# Minibinder design against a Dysgonomonas lipocalin-like protein

The target is a lipocalin-like domain-containing protein from Dysgonomonas, and the sequence used may represent one domain of it.

Target sequence: MNTKDLLLIATIVFTMILGCTPKNNTQEAKVNGWYFVDFKAPDSIGEIIVSIKDFDSLKFESWKVTNIDGVDSVYVINGKVKPSKMKVYGDATRKSIGKFIVFLYNGQKICMPMLNDRIDKGNFAISSQALSSNKDKMLEMYESLKEEID

The site takes in a strand and loop at target Phe60 to Val74, and a second stretch from Cys111 to Gln129. The binder is a 68-residue miniprotein.

Starting design: EEIVEREFTLEAIERDENGVRYRLREVNSDDPDSTKESYVDISDEEKGTALLSLSSKNEAFQLLVKIR

Here is the predicted structure of the unmutated complex.
Amino acid sequence: MNTKDLLLIATIVFTMILGCTPKNNTQEAKVNGWYFVDFKAPDSIGEIIVSIKDFDSLKFESWKVTNIDGVDSVYVINGKVKPSKMKVYGDATRKSIGKFIVFLYNGQKICMPMLNDRIDKGNFAISSQALSSNKDKMLEMYESLKEEID
Amino acid sequence: EEIVEREFTLEAIERDENGVRYRLREVNSDDPDSTKESYVDISDEEKGTALLSLSSKNEAFQLLVKIR
């Protein structure tokens, strides 16, 4: 345990001398959705672009990617924002050209693609370095997101 | 259980000062915006993998691929 951790604990104790109320829920307030990336923020997550409530549809896809070294099979969640949010998403993708956006799922950064174009039709793809070769885990995330939309 | 299946080819198209650029093309697609190009975001030489950010007017995503 380093000195920085001890100082942080001491600061919390000073502010909570009178009460013993837990203050552990602010870190998990972020909804599932797409966010701007902000490297100046502590977690590199900036303003929300669209939340799960703004999603119109999701599809679970199996992609076969062939290259000179063989074939990769990956699972991807393809989706589309509601028509009413296509402009918001399009404007955000334009602002992000040469930069990144990030998909957040249950507090976890799932993927962080760099944008090269404005996306006007509201389409997105969720894939994961850690998960996309695991059908069961990707399907679990898909079903959870699908349920939350409905 | 109706999983949508899609097929793509991934091809190294250029090597320059920024590294290797890849092109991802969907098989049998007529959409000119379906072809995506990217430089490698992150590579792992021991595992022979690369993480690509692929973006077009259609969508953006990351893809982990074996590149040897």

All structures and outcomes here are computed predictions, not laboratory measurements. Each variant mutates the best design so far, initially the starting design, and is compared with it.

1. Phe61Ile leaves predicted binding essentially unchanged. In the binder's fifth strand, Phe61 rests against target Trp63 and Ala125. Isoleucine keeps both and adds target Val76 and Ser127, so a branched hydrophobic side chain appears to serve as well as a ring. The mutation is not kept.

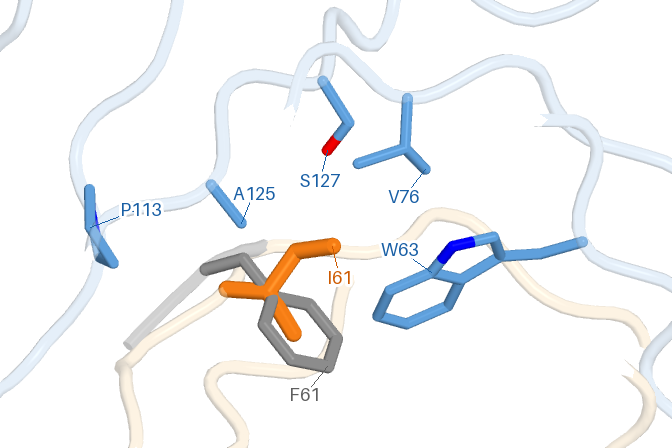
Phe61Ile near target Trp63, Val76, Ala125 and Ser127, with the old side chain gray, the new one orange and target residues blue. These views use one predicted model apiece and draw its polar contacts as dashes; the discussion ignores those that don't recur across predictions.

2. Ala60Asn + Ile67Val is predicted to weaken binding. Ala60, in the fifth strand, lies against target Pro113 and Leu115. Asparagine trades Leu115 for target Ile119 and gains backbone hydrogen bonding with target Ala125. Loop position 67 only grazes target Asp69 either way. A polar amide may suit these hydrophobic surroundings poorly, though neither mutation is tested alone.

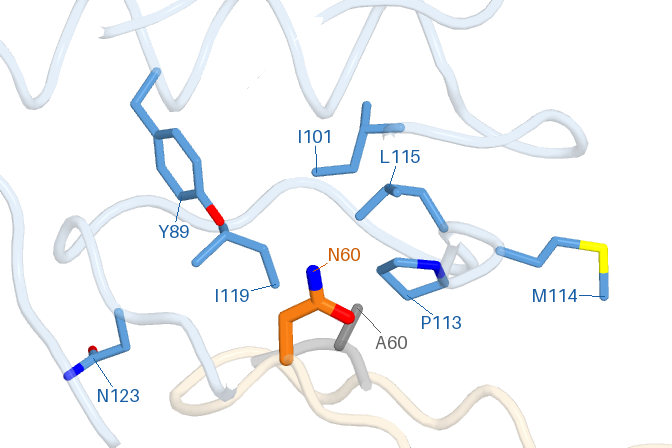
Ala60Asn among target Pro113, Leu115, Ile119 and Asn123.

3. Glu7Met + Leu10Thr greatly reduces predicted binding, and the model cannot place the binder reliably. Both positions are in the first strand, where Glu7 forms a salt bridge with target Lys64 and the Leu10 backbone hydrogen-bonds to target Thr66. Methionine cannot make that salt bridge, and threonine offers less hydrophobic bulk. Either could be responsible.

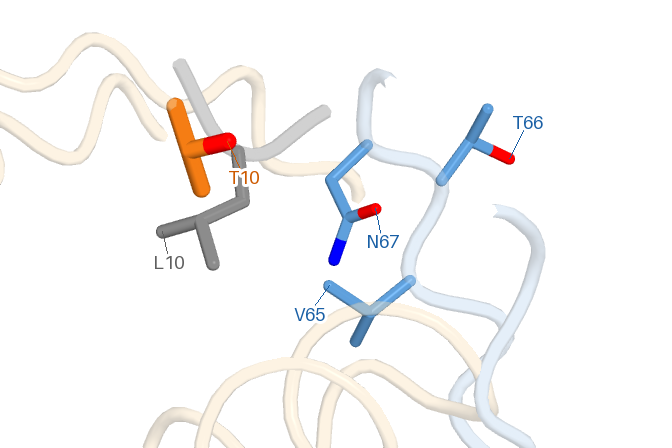
Leu10Thr, overlaid on the earlier pose, beside target Val65, Thr66 and Asn67.

4. Phe8Ser is predicted to weaken binding severely, leaving no dependable docked structure. Phe8 covers target Trp63 and Val65 while its backbone pairs with target Lys64 and Thr66. Serine has the same backbone groups, so the likely loss is the hydrophobic surface supporting this strand pairing.

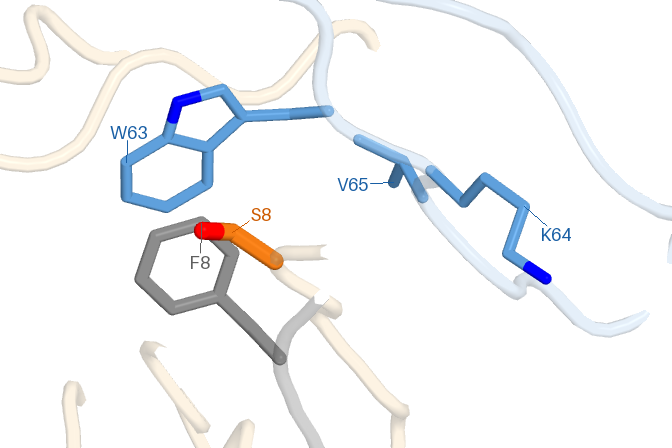
Phe8Ser next to target Trp63, Lys64 and Val65.

5. With Gln62Leu, predicted binding is reduced. Gln62, in the fifth strand, lies along target Met112 and Pro113. Its side chain hydrogen-bonds to the Met112 backbone, and its own backbone to target Ser127. Leucine retains only the Pro113 contact, suggesting that this position needs a polar tip to engage the target's main chain.

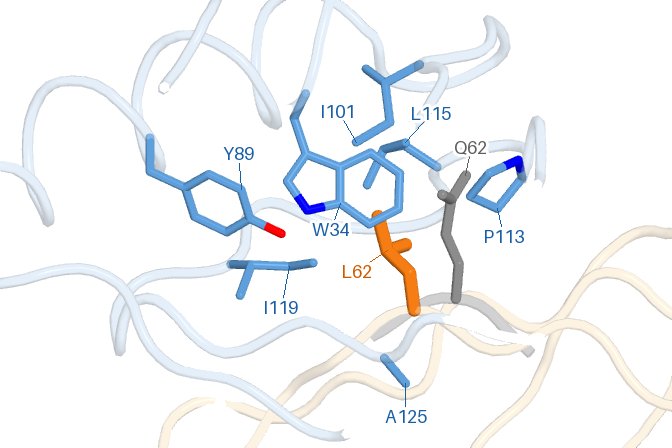
Gln62Leu, with the old binder overlaid on the new pose, near target Pro113, Leu115 and Ala125.

6. Phe8Lys + Leu10Tyr sharply reduces predicted binding, and the binder's placement becomes uncertain. Lysine puts a charge where the ring meets target Trp63 and Val65, and tyrosine enlarges the residue paired with target Thr66. The result agrees with a hydrophobic preference at position 8, but the tyrosine may also contribute.

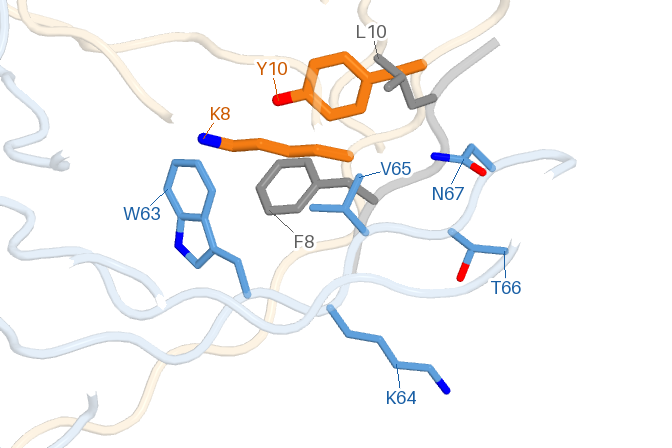
Phe8Lys + Leu10Tyr, overlaid on the earlier pose, along target Trp63 to Asn67.

7. Leu24Phe is predicted to weaken binding greatly. From the second strand, Leu24 only brushes target Val65, whereas phenylalanine sits firmly against it. Elsewhere, binder Ser53 loses its hydrogen bond to target Met114, and binder Glu59 leaves target Asn123 and Phe124. The larger ring may gain its local contact by shifting the rest of the interface.

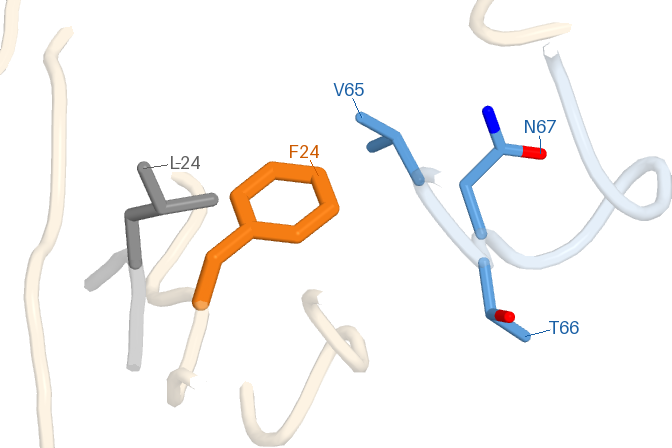
Leu24Phe near target Val65, Thr66 and Asn67.

8. Predicted binding is reduced by Leu63Pro. Binder Leu63, in the fifth strand, contacts target Val74. Proline touches target Trp63 instead, and binder Glu59 loses target Phe124. Proline is shorter and restricts the backbone, so it probably both fits the space less well and distorts the strand.

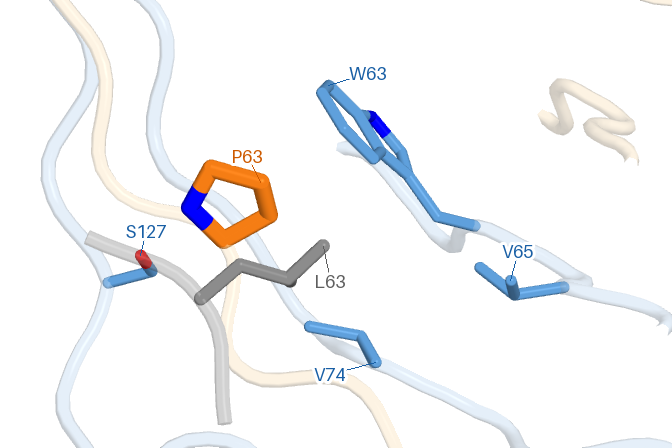
Leu63Pro among target Trp63, Val65, Val74 and Ser127.

9. Phe8Val + Leu64Asp brings a large drop in predicted binding. Valine preserves the Phe8 contacts with target Trp63 and Val65 and the backbone pairing. Aspartate, like Leu64 in the fifth strand, meets target Gln129. These contacts do not explain the drop, although nearby binder Leu63 loses target Val74. Less hydrophobic bulk at either position could matter.

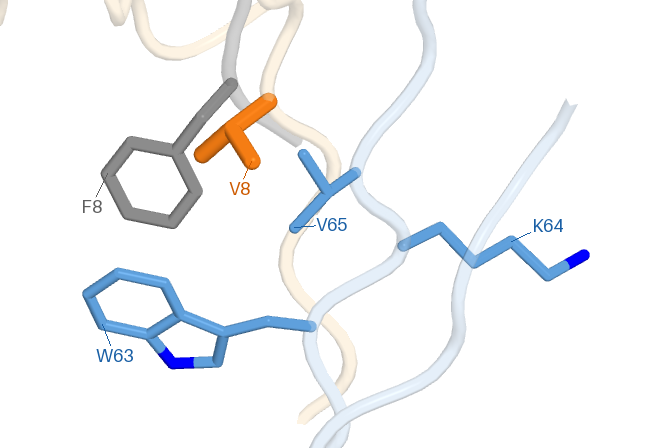
Phe8Val beside target Trp63, Lys64 and Val65.

10. Gln62Glu is predicted to strengthen binding. Glutamate keeps the hydrogen bonds to target Met112 and Ser127, still lies along Met112 and target Pro113, and adds target Cys111. It has the reach of glutamine, and its carboxylate may accept a hydrogen bond from the target backbone more strongly, something leucine cannot do at all. This becomes the best design so far.

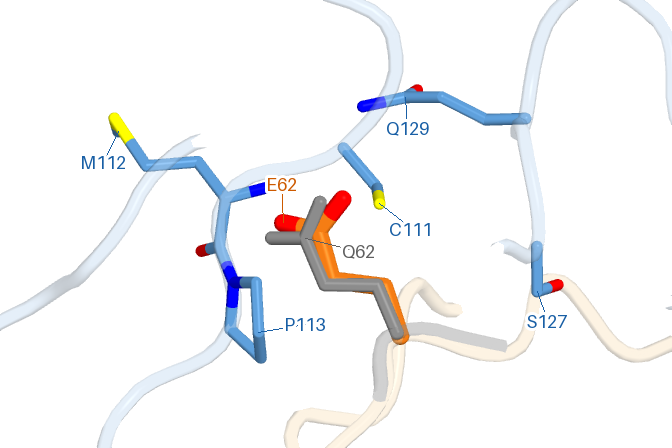
Gln62Glu with target Cys111, Met112, Pro113, Ser127 and Gln129.

11. For Lys57Gln + Ala60Asn, predicted binding is much reduced. Loop residue Lys57 lies against target Asp117, while neutral glutamine only skims target Asp117 to Asp120. Asn60 gives up target Pro113 and Leu115 for Ile119. Losing a positive charge near aspartate and adding polarity beside leucine are both plausible costs, and they cannot be separated here.

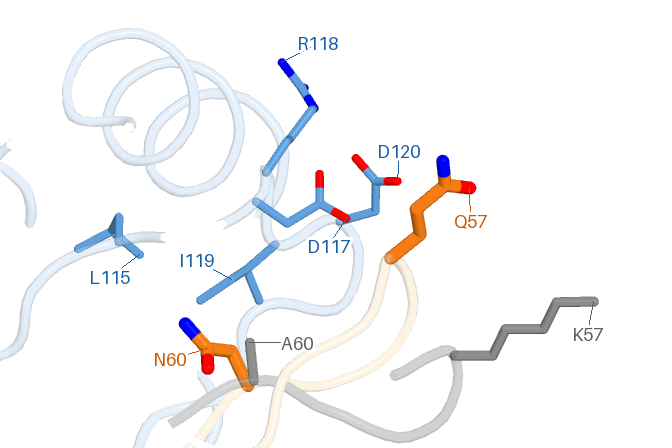
Lys57Gln + Ala60Asn, with the old binder overlaid on the new pose, near target Leu115 and Asp117 to Asp120.

12. Val4Phe makes no appreciable difference to predicted binding. This first-strand position keeps its backbone hydrogen bonds with target Phe60 and Ser62, while the side chain switches from target Glu61 to target Lys59. The backbone seems to do most of the work, and Val4 stays.

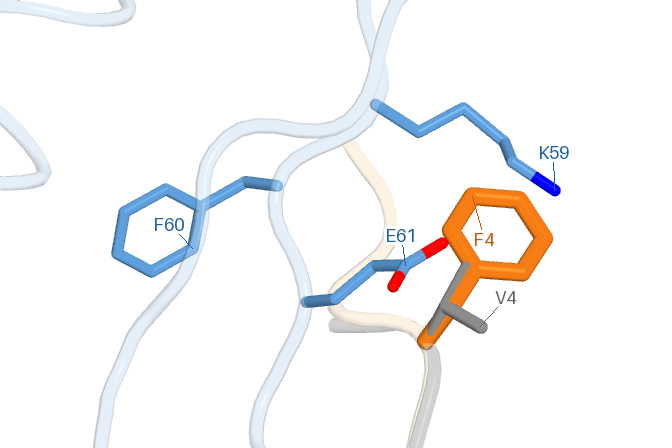
Val4Phe beside target Lys59, Phe60 and Glu61.

13. Leu51Gly is predicted to weaken binding substantially. Leu51, in the fourth strand, touches target Gln129, but glycine makes no lasting target contact. Binder Phe8, Ala60 and Glu62 also lose contact with target Val65, Leu115 and Met112, respectively. Such scattered losses suggest that flexible glycine loosens the binder's sheet.

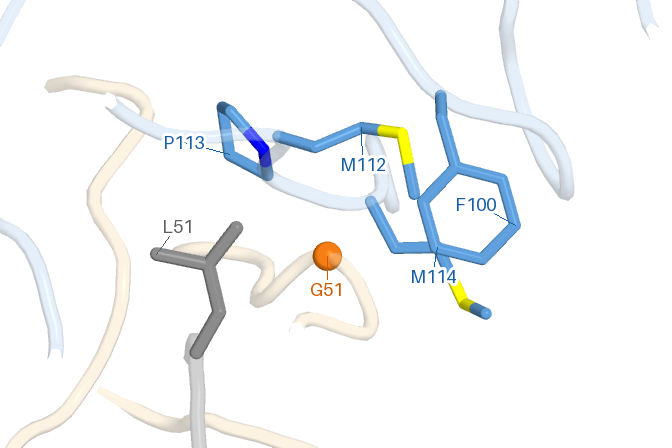
Leu51Gly, with the old binder overlaid on the new pose, near target Phe100, Met112, Pro113 and Met114.

14. With Leu63Trp, predicted binding falls steeply and no trustworthy complex emerges. The indole is probably too large for the space leucine occupies against target Val74. Together with the proline result, this points to a need for a medium-sized hydrophobic residue that suits a strand.

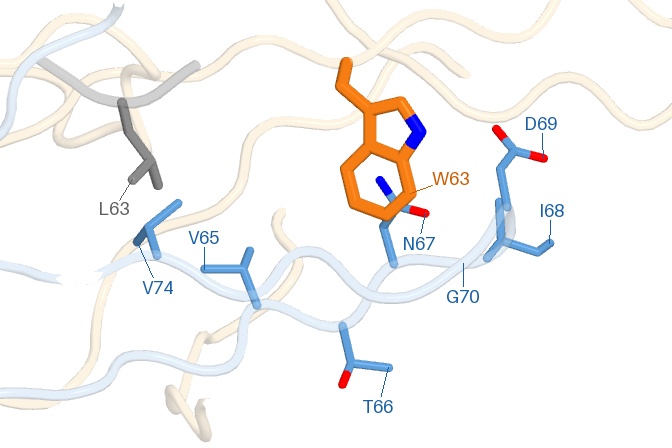
Leu63Trp, overlaid on the earlier pose, near target Val65 to Gly70 and Val74.

15. Predicted binding is about the same with Ile3Val. Just ahead of the first strand, either side chain lies against target Phe60, Glu61 and Ser62. The extra carbon of isoleucine seems to add little, and the design retains Ile3.

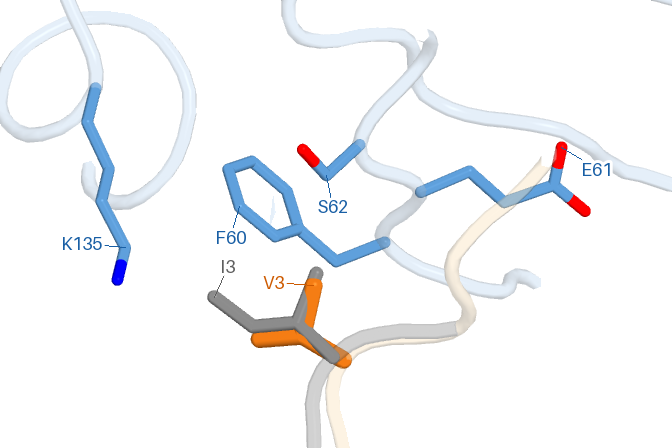
Ile3Val near target Phe60, Glu61, Ser62 and Lys135.

16. Ser55Glu + Leu64Ile is predicted to weaken binding markedly. Ser55, in the fourth strand, sits against target Leu115 and Asn116 and hydrogen-bonds to the Asn116 backbone. Glutamate still touches Asn116 but loses the bond and Leu115. Ile64 keeps the contact with target Gln129. The local changes cast suspicion on the longer, charged residue at 55, without isolating it.

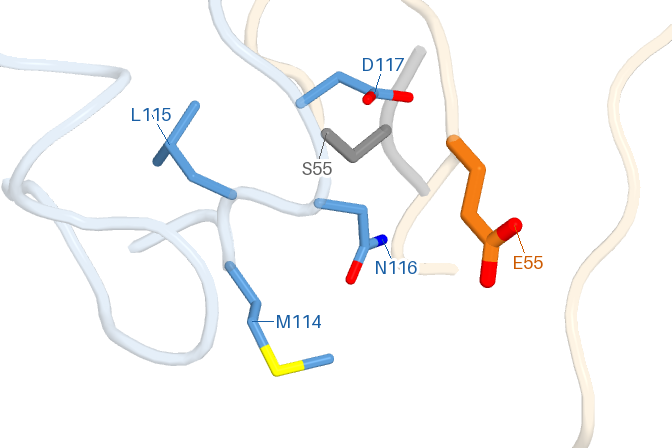
Ser55Glu beside target Met114, Leu115, Asn116 and Asp117.

17. Ser55Tyr reduces predicted binding by a wide margin. Like glutamate, tyrosine touches target Asn116 but loses its backbone hydrogen bond and the contact with target Leu115. Binder Ser53 also loses its bond to target Met114, and binder Lys57 leaves target Asp117. A small side chain at 55 appears to let this target loop approach closely.

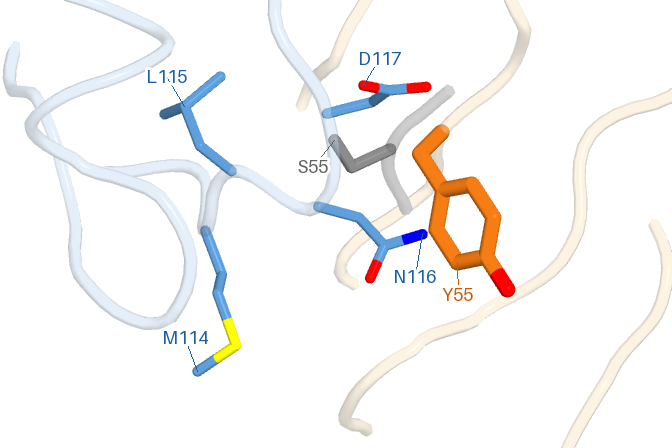
Ser55Tyr along the target loop from Met114 to Asp117.

18. With Leu51Asn + Ser53Asn, predicted binding is improved. In the fourth strand, Asn51 maintains the contact with target Gln129 that glycine lacks. Asn53 rests against target Met114 without serine's hydrogen bond to that backbone, and binder Ala60 and Glu62 lose target Pro113. The contacts do not readily explain the gain, and neither mutation can be credited alone. Both are kept.

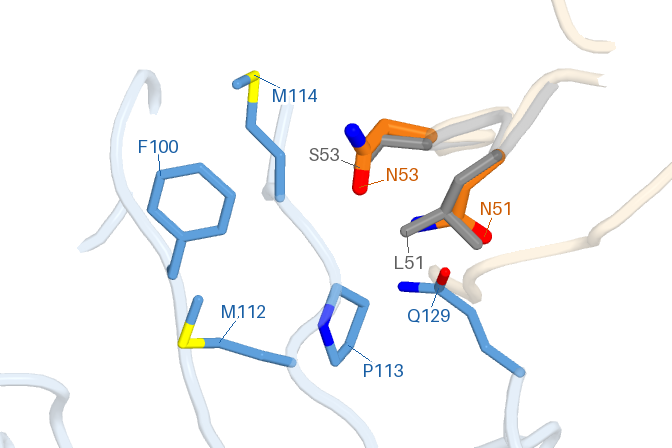
Leu51Asn + Ser53Asn near target Phe100, Met112, Pro113, Met114 and Gln129.

The best design overall carries Leu51Asn + Ser53Asn + Gln62Glu. Its interface is modelled with confidence, and its predicted binding is far stronger than that of the starting design.

Final design: EEIVEREFTLEAIERDENGVRYRLREVNSDDPDSTKESYVDISDEEKGTANLNLSSKNEAFELLVKIR

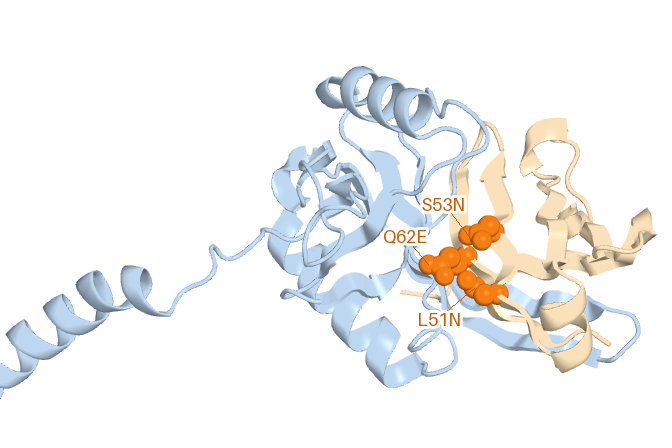
The final complex, with the target pale blue, the binder pale orange and side chains that differ from the start as orange spheres.

The predictions favor a binder that pairs its first strand, through the backbones of positions 4, 6, 8 and 10, with target Phe60 to Thr66. Position 8 wants a large hydrophobic side chain over target Trp63 and Val65. Positions 3, 4 and 61 tolerate the hydrophobic swaps tried, while position 63 prefers leucine against target Val74.

Along the target's second stretch, the predictions favor glutamate at binder position 62, which in the final model hydrogen-bonds to both the target Met112 backbone and target Gln129. They also favor a small serine at 55 against the target Asn116 backbone, and asparagines at 51 and 53 as a pair. Alanine at 60, beside target Leu115, is preferred on the weaker evidence of combined mutations.

The changes to avoid, by these predictions, are serine at 8, phenylalanine at 24, glycine at 51, bulk at 55, leucine at 62, and proline or tryptophan at 63.